# Side-chain replacements in a minibinder against a bacterial glutathione-dependent peroxiredoxin

Target peroxiredoxin: MTIVAGQNMPSANFQIKSDEGINAFSTDDYFKDCRVVMFAVPGAFTPTCSARHMPSYLEHADALKQAGIDKIACLSINDAHVMHAWGETNQADGIIDMIADMDGSFSRALGIEVNMGAILGKRATRCAMIVDNGLVTHVLMEEPGEFVVSSAENVLATLNA

Starting binder: MSKHEADVAELREQAREALEEGDYKGFAAVAEYVAMYAHLRGLDGSVFDIVRDELERNRDGLSERFVKKAEELIEMRQEDFRIARELAARQ

Predicted structure:
């Protein structure tokens, strides 16, 4: 069942790699006592994610922080090495936490895992959500093949509404 | 048949089925999938002919509005592909 506004972030674990190594996080710890914008993408390095989705968050990161966001996170069903490399390629270090959901368990718990066939396998649906101390306050889910509602611009509009 | 040829055949069939049903969302999903496929396989932009050819073959059964949206979508996904290749080349 897909996550909706008013639900708490499900219990899950994921990884984030930095230059010092790979660290594991629980959702209970990661989302505690902070306001997070998390966007999910079908895959690191894929075209729309690289050309439009992540750049919107990089461009608007300061505005999001000024609007009360403590952390900006990118979720993808990729391993931590791939997520870290993609973050470096886009100069996201220190701006966006690159969440590796390698086994897809976090995406499944959120209800956003989709089967993209033999070429891509299991992937996350493109979306964004606003999470306040573990409570999901907004879910901005894309229609297949589109990039409209999950942009940083729309998240800012949502925060300012 | 090669793995690539089989993948292309599958993607063409998915595009054809979506268009025959007037399923814009299904078609849009295939167009993005083609972009991701091309990128992961290191292919050039001619791979978008998969969705362009099927759109042209099915044009008469679709409204002008549908066709215009689909053409614009393909252009956007191909532009995304081009940008992603440029970013990778900077490494």
């Amino acid at each position: 069942m897909t996550i909706v506004a008013g639900q708490n972030m499900p219990s899950a674990n994921f990884q984030i790699k930095s230059d010092e190594g790979i660290n594991a996080f629980s959702t209970d710890d990661y989302f505690k006592d902070c306001r997070v914008v998390m966007f999910a993408v079908p895959g690191a390095f894929t075209p729309t994610c690289s050309a439009r989705h992540m750049p919107s968050y990089l461009e608007h990161a300061d505005a999001l922080k000024q609007a009360g966001i403590d952390k900006i996170a990118c979720l993808s069903i990729n391993d931590a090495h791939v997520m870290h490399a993609w973050g470096e390629t886009n100069q996201a270090d220190g701006i966006i936490d690159m969440i590796a959901d390698m086994d897809g368990s976090f995406s499944r718990a959120l209800g956003i895992e989709v089967n993209m066939g033999a070429i891509l396998g299991k992937r996350a649906t493109r979306c964004a959500m606003i999470v306040d101390n573990g409570l999901v306050t907004h879910v901005l889910m894309e229609e297949p093949g589109e990039f409209v509602v999950s942009s940083a611009e729309n998240v800012l509009a949502t925060l300012n509404a | 048949m090669s793995k690539h040829e089989a993948d292309v055949a599958e993607l063409r069939e998915q595009a054809r089925e979506a268009l025959e049903e007037g399923d814009y969302k299904g078609f849009a999903a295939v167009a993005e999938y083609v972009a991701m496929y091309a990128h992961l396989r290191g292919l050039d932009g001619s791979v978008f002919d998969i969705v362009r050819d099927e759109l042209e073959r099915n044009r008469d059964g679709l409204s002008e509005r549908f066709v215009k949206k689909a053409e614009e979508l393909i252009e956007m996904r191909q532009e995304d592909f081009r940008i992603a290749r440029e970013l990778a080349a900077r490494q």

All structures and binding outcomes described here were predicted by computation, not measured.

## Helix 4 and the target surface around Pro47

The first candidate changed binder aspartate 80 to asparagine and phenylalanine 81 to methionine in helix 4. Asp80 had lain against target Pro47 and Ala51, hydrogen-bonded to Thr48 and formed a salt bridge with Arg52, while Phe81 had grazed Pro47. Predicted binding was weaker than for the starting design. Met81 met Pro47 and Asn80 kept the hydrogen bond, but the neutral amide lost the salt bridge, a plausible cost.

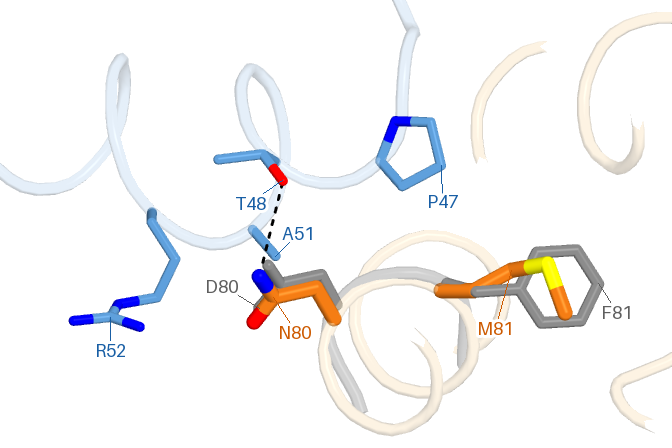
Aspartate 80 to asparagine and phenylalanine 81 to methionine (old side chains gray, new orange), with target Pro47, Thr48, Ala51 and Arg52 in blue. Dashes in these pictures mark polar contacts in a single prediction; the text counts only contacts that most of the models share.

Again from the start, binder methionine 76 was changed to glutamate and phenylalanine 81 to leucine. The originals had only brushed target Arg52 and Pro47, respectively. This candidate was predicted to bind better and became the current lead. Leu81 rested on Pro47, and binder Leu11 reached target Ile119. Glu76 made little contact, though its charge may have complemented Arg52. Neither replacement could be credited alone.

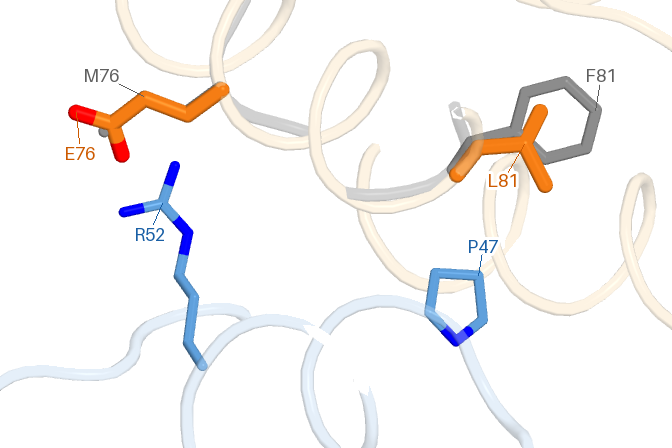
Methionine 76 to glutamate and phenylalanine 81 to leucine, with target Pro47 and Arg52.

Binder leucine 81, lying against target Pro47, was next changed to alanine. Predicted binding was about the same, and leucine stayed. Alanine still reached the proline ring, suggesting that a small nonpolar group sufficed here.

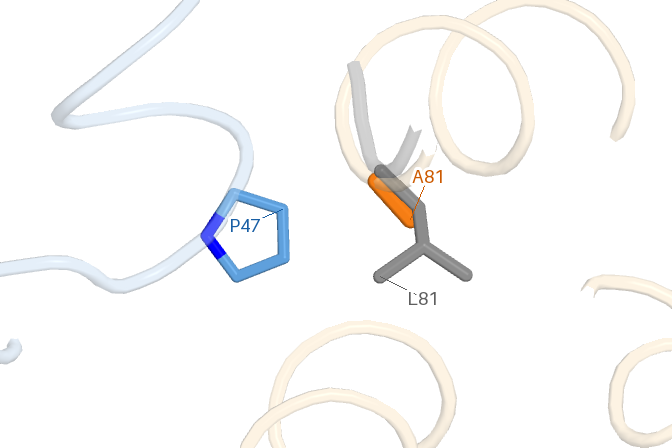
Leucine 81 to alanine, beside target Pro47.

Changing binder leucine 11 to valine in helix 1 and leucine 81 to tyrosine altered the partners of target Ile119 and Pro47, respectively. The candidate scored far below the current lead. Val11 had no stable contact, and Tyr81 only skimmed Pro47. Valine was probably too short and tyrosine may have fitted poorly, but their effects were not separated.

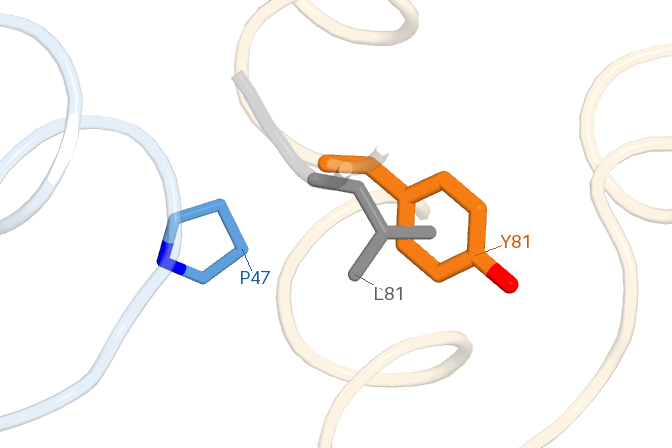
Leucine 81 to tyrosine, beside target Pro47.

Binder arginine 77, in helix 4, was changed to threonine. It had hydrogen-bonded to target Thr48 while sitting near the like charge of Arg52. Predicted binding was much weaker. Thr77 made no lasting contact, so any relief of repulsion was apparently outweighed by the loss of arginine's reach and hydrogen bonding, with nothing gained in exchange.

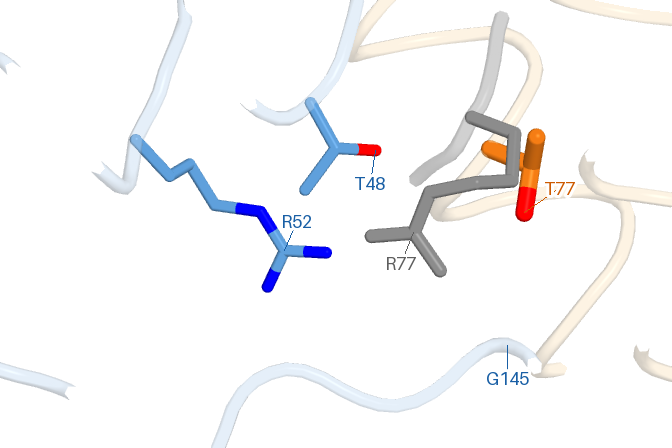
Arginine 77 to threonine, with target Thr48, Arg52 and Gly145.

## The target's Met116 patch and the binder helices across the interface

In helix 2, binder tyrosine 33, which touched target Met116 and Leu120, was changed to methionine. The result was a better predicted binder and became the current lead. Met33 had the same partners, so contacts alone did not explain the gain. A flexible nonpolar chain may have fitted this hydrophobic patch more easily than a rigid phenol ring.

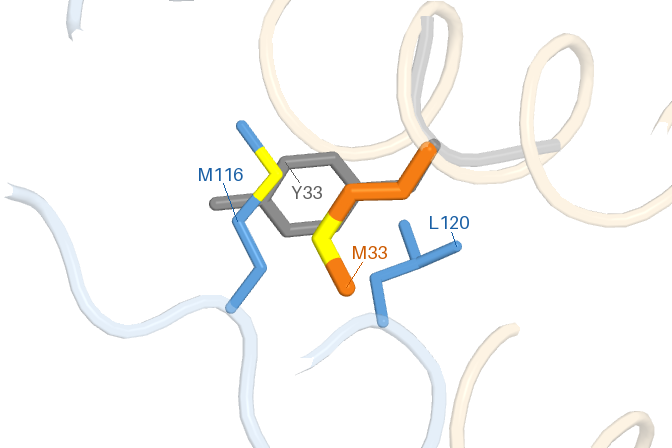
Tyrosine 33 to methionine, with target Met116 and Leu120.

The next candidate changed binder aspartate 7 to asparagine in helix 1 and alanine 29 to phenylalanine in helix 2. Asp7 had contacted target Ile119, and Ala29 had lightly touched Pro144 and Gly145. It was predicted to bind worse. Asn7 retained Ile119 and Phe29 met Met116 and Pro144, but binder Glu10 lost target Ile119, and binder Met36 lost target Met116 and Arg123. The ring may have crowded its neighbors.

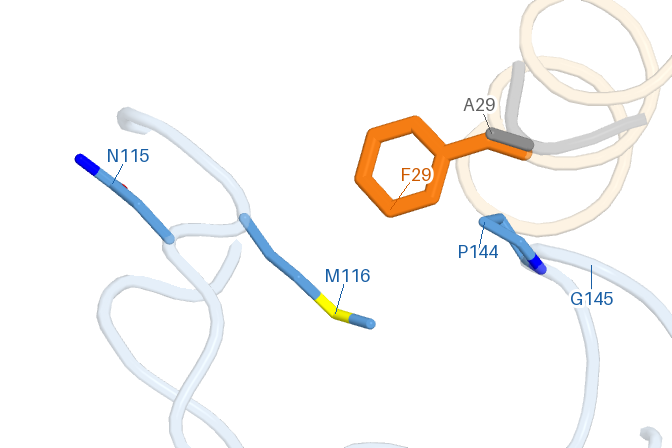
Alanine 29 to phenylalanine, with target Asn115, Met116, Pro144 and Gly145.

In helix 4, binder leucine 73 was changed to threonine and arginine 77 to serine. Leu73 had grazed target Gly145, while Arg77 had hydrogen-bonded to Thr48 and the Gly145 backbone. The pair was predicted to destabilize the complex greatly. Neither short side chain held a contact, consistent with the earlier cost of removing Arg77 without compensation.

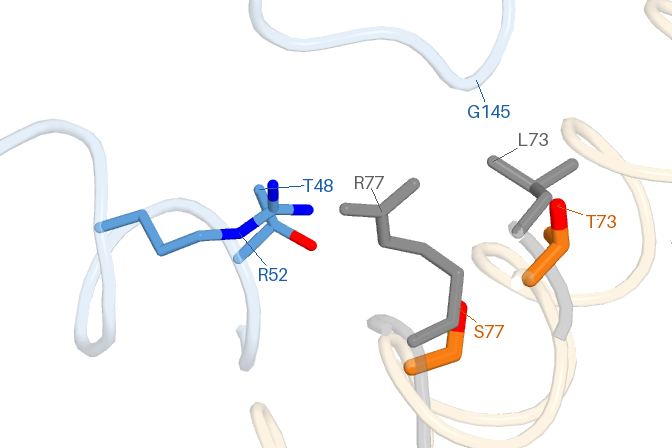
Leucine 73 to threonine and arginine 77 to serine, with target Thr48, Arg52 and Gly145.

On the same helix, binder glutamate 76 was changed to aspartate and isoleucine 83 to tryptophan. Glu76 had scarcely reached target Arg52, and Ile83 had rested on Ala51. The candidate scored below the current lead. Asp76 formed a salt bridge with Arg52 and Trp83 stayed on Ala51, but binder His39 no longer lay against target Phe45. The contacts gave no clear explanation, although tryptophan's bulk may have shifted the binder.

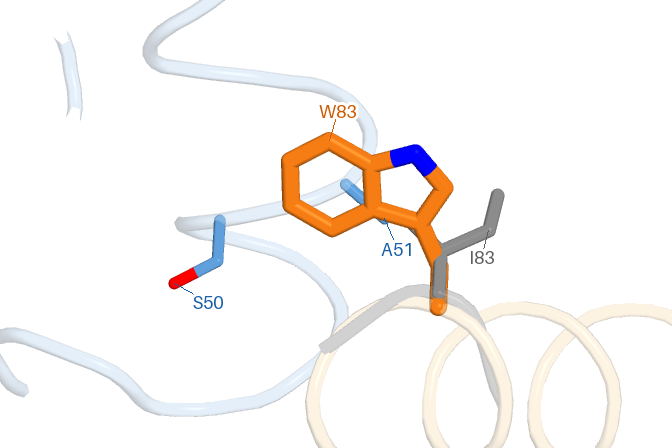
Isoleucine 83 to tryptophan, with target Ser50 and Ala51.

Binder glutamate 10, which met target Ile119 from helix 1, was changed to leucine, together with leucine 81 to alanine against target Pro47. This was a far poorer predicted binder. Both positions kept their partners, though binder His39 lost its packing against target Phe45. Because Ala81 had been tolerated in an earlier lead, Leu10 was the likelier cause, for reasons the contacts left unclear.

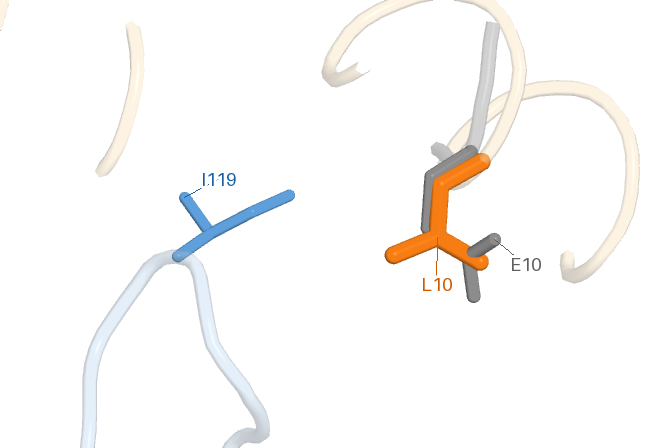
Glutamate 10 to leucine, beside target Ile119.

Another candidate changed binder alanine 29 to methionine and leucine 73 to lysine. Both originals had made only glancing contact with target Gly145, and Ala29 also with Pro144. Predicted binding was stronger, and both replacements entered the current lead. Met29 lay across target Met116 and Pro144, while Lys73 formed a salt bridge with Glu146. Either could have helped. Unlike the Phe29 candidate, this one preserved the contacts of binder Met36, perhaps because methionine could bend into the available space.

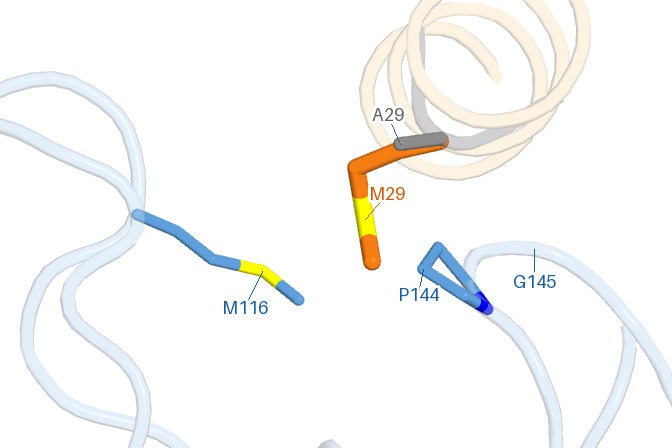
Alanine 29 to methionine, with target Met116, Pro144 and Gly145.

## Around target Phe45 and Ile119

In helix 2, binder histidine 39 was changed to asparagine and leucine 40 to arginine. His39 had touched target Phe45 and Pro47 and hydrogen-bonded to the Phe45 backbone, while Leu40 had brushed Ile119. The candidate scored level with the current lead and was not retained. Asn39 kept the hydrogen bond but lost the Phe45 packing, and Arg40 bonded to the Ile119 backbone. Gain and loss may have cancelled.

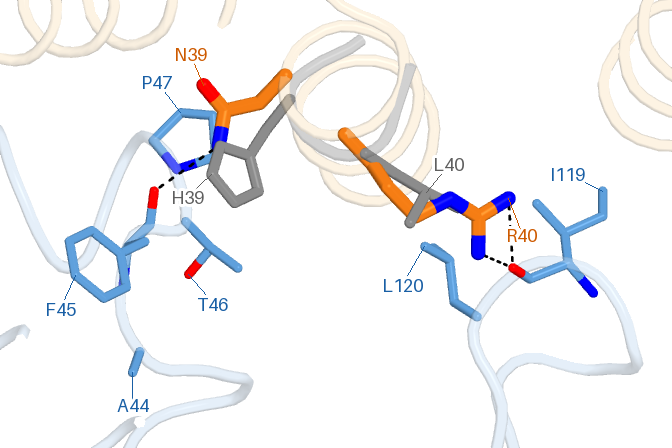
Histidine 39 to asparagine and leucine 40 to arginine, with target Phe45, Pro47, Ile119 and their neighbors.

In helix 1, binder leucine 11 was changed to tyrosine and glutamate 21 to glutamine. Leu11 had touched target Ile119, whereas Glu21 had no stable target partner. Predicted binding was essentially unchanged, and the current lead stood. Tyr11 maintained the contact, although binder Glu10 lost its own, and Gln21 remained unengaged. Position 11 seemed to tolerate a larger residue that still reached Ile119.

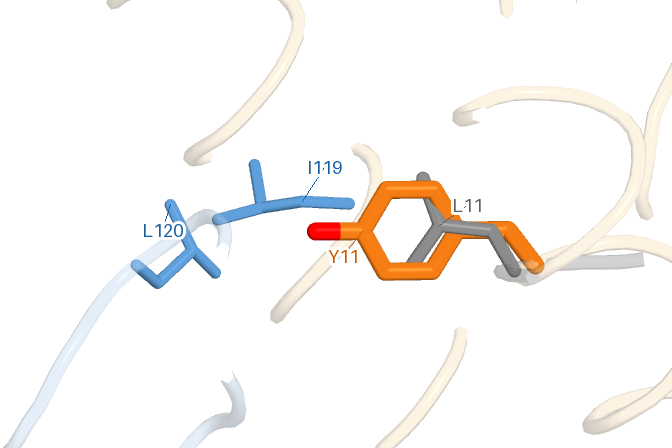
Leucine 11 to tyrosine, with target Ile119 and Leu120.

Binder alanine 84, which faced target Pro47 from helix 4, was changed to phenylalanine. The replacement was predicted to destabilize the complex. The ring touched target Phe45, Thr46, Pro47 and Ser50, while binder Leu87 lost Ser50. The wider contact probably reflected crowding of a site suited to a methyl group.

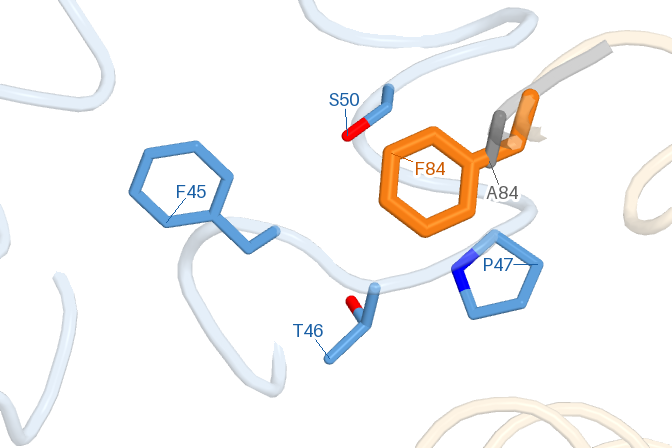
Alanine 84 to phenylalanine, with target Phe45, Thr46, Pro47 and Ser50.

Alanine 84 to phenylalanine was then combined with leucine 40 to arginine. In the current lead, these binder residues sat against target Pro47 and at the fringe of Ile119, respectively. The candidate was predicted to bind worse. Arg40 again hydrogen-bonded to the Ile119 backbone, but this apparently did not offset Phe84, which made the same contacts as before.

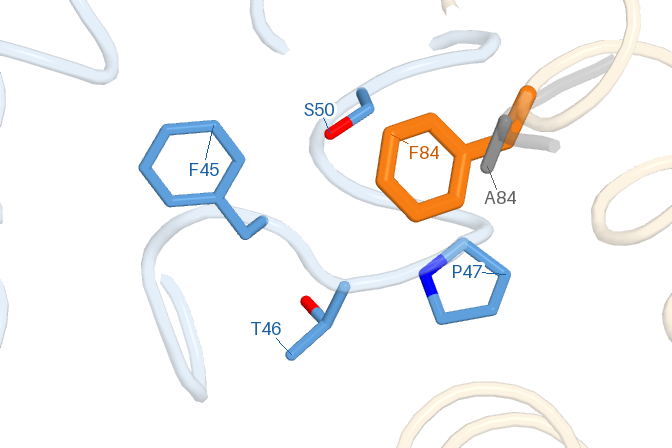
Alanine 84 to phenylalanine in the paired candidate, with target Phe45, Thr46, Pro47 and Ser50.

## The target loop from Glu143 to Glu146

Binder tyrosine 24, in helix 2, was changed to tryptophan, and arginine 77 to leucine. Tyr24 had skimmed target Glu146, and Arg77 had bonded to Thr48 and the Gly145 backbone. The candidate scored about the same and was not adopted. Leu77 hardly reached Thr48, but Trp24 hydrogen-bonded to Glu146 and binder Glu76 gained a salt bridge with target Arg52. These gains may have compensated for the missing arginine.

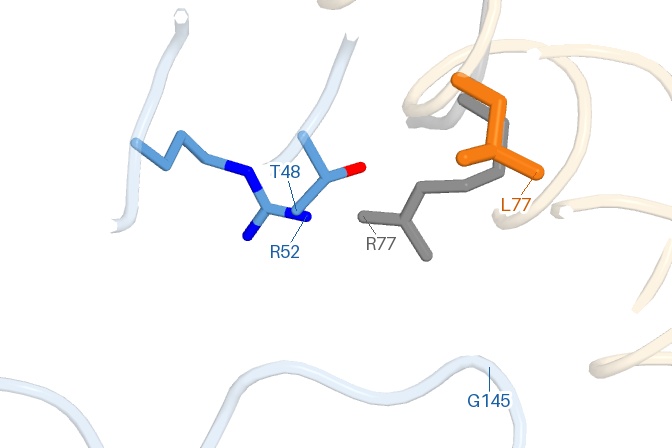
Arginine 77 to leucine, with target Thr48, Arg52 and Gly145.

Binder alanine 28, a helix 2 residue resting on target Gly145, was changed to serine. Predicted binding was comparable, and alanine stayed. Ser28 hydrogen-bonded to target Glu146 and the backbones of Pro144 and Gly145, which perhaps only repaid the cost of removing water from these polar groups.

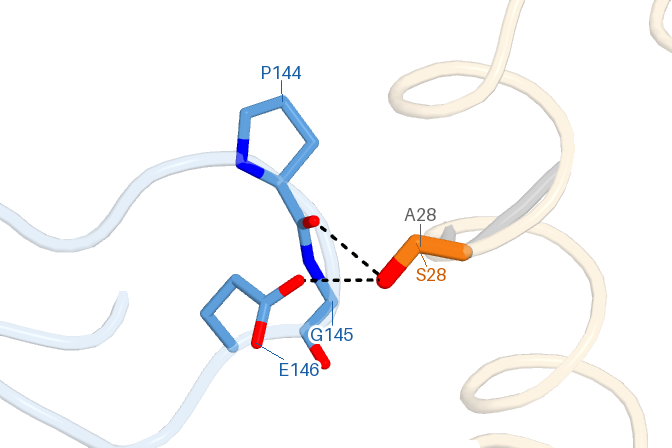
Alanine 28 to serine, with target Pro144, Gly145 and Glu146.

Also in helix 2, binder lysine 25 was changed to valine and methionine 36 to leucine. Lys25 had formed a salt bridge with target Glu143 and touched Pro144, while Met36 had nestled among Pro42, Thr46, Met116, Leu120 and Arg123. Predicted binding was far weaker. Val25 kept only Pro144, and the shorter, branched Leu36 missed Pro42 and Arg123. The lost charge pair, the reduced packing or both could have been responsible.

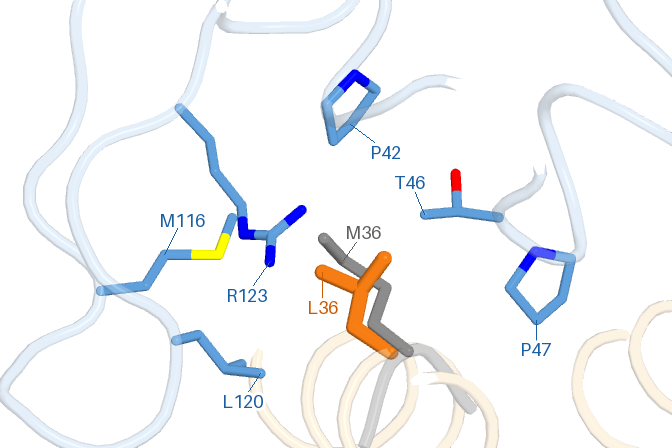
Methionine 36 to leucine, with target Pro42, Thr46, Pro47, Met116, Leu120 and Arg123.

## The whole interface

The best design carried alanine 29 to methionine, tyrosine 33 to methionine, leucine 73 to lysine, methionine 76 to glutamate and phenylalanine 81 to leucine. It was predicted to bind far better than the start, with a confidently modelled interface.

Final binder: MSKHEADVAELREQAREALEEGDYKGFAMVAEMVAMYAHLRGLDGSVFDIVRDELERNRDGLSERFVKKAEEKIEERQEDLRIARELAARQ

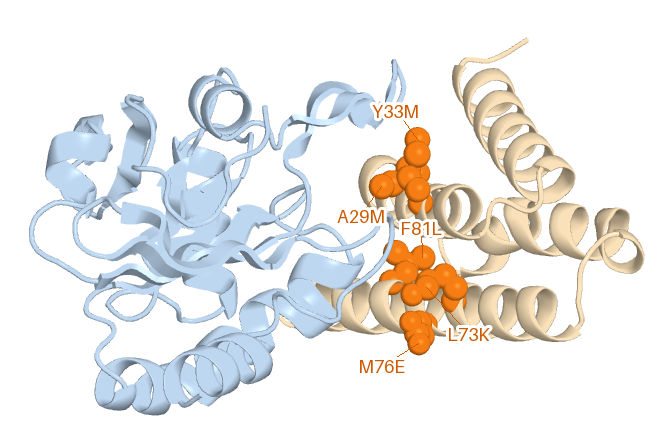
The final complex, with the target pale blue, the binder pale orange and side chains that differ from the start as orange spheres.

The predictions favored designs with flexible nonpolar side chains at binder positions 29, 33 and 36 around target Met116. Near target Ile119, they favored retaining binder Glu10 and a residue long enough to make contact at position 11. Against target Pro47, leucine or alanine suited binder position 81, and alanine suited position 84.

Around this core, the favored designs paired binder Lys25, Glu32, Lys73 and Asp80 with target Glu143, Arg126, Glu146 and Arg52, respectively, and kept hydrogen bonds from binder His39 and Arg77. The predictions argued against removing Arg77 without compensation and against phenylalanine at binder position 84. Less certainly, because the replacements came in pairs, they disfavored large rings at 29, 81 and 83, leucine at 36, and loss of charge at 10, 25 or 80. Added contacts alone did not reliably strengthen predicted binding.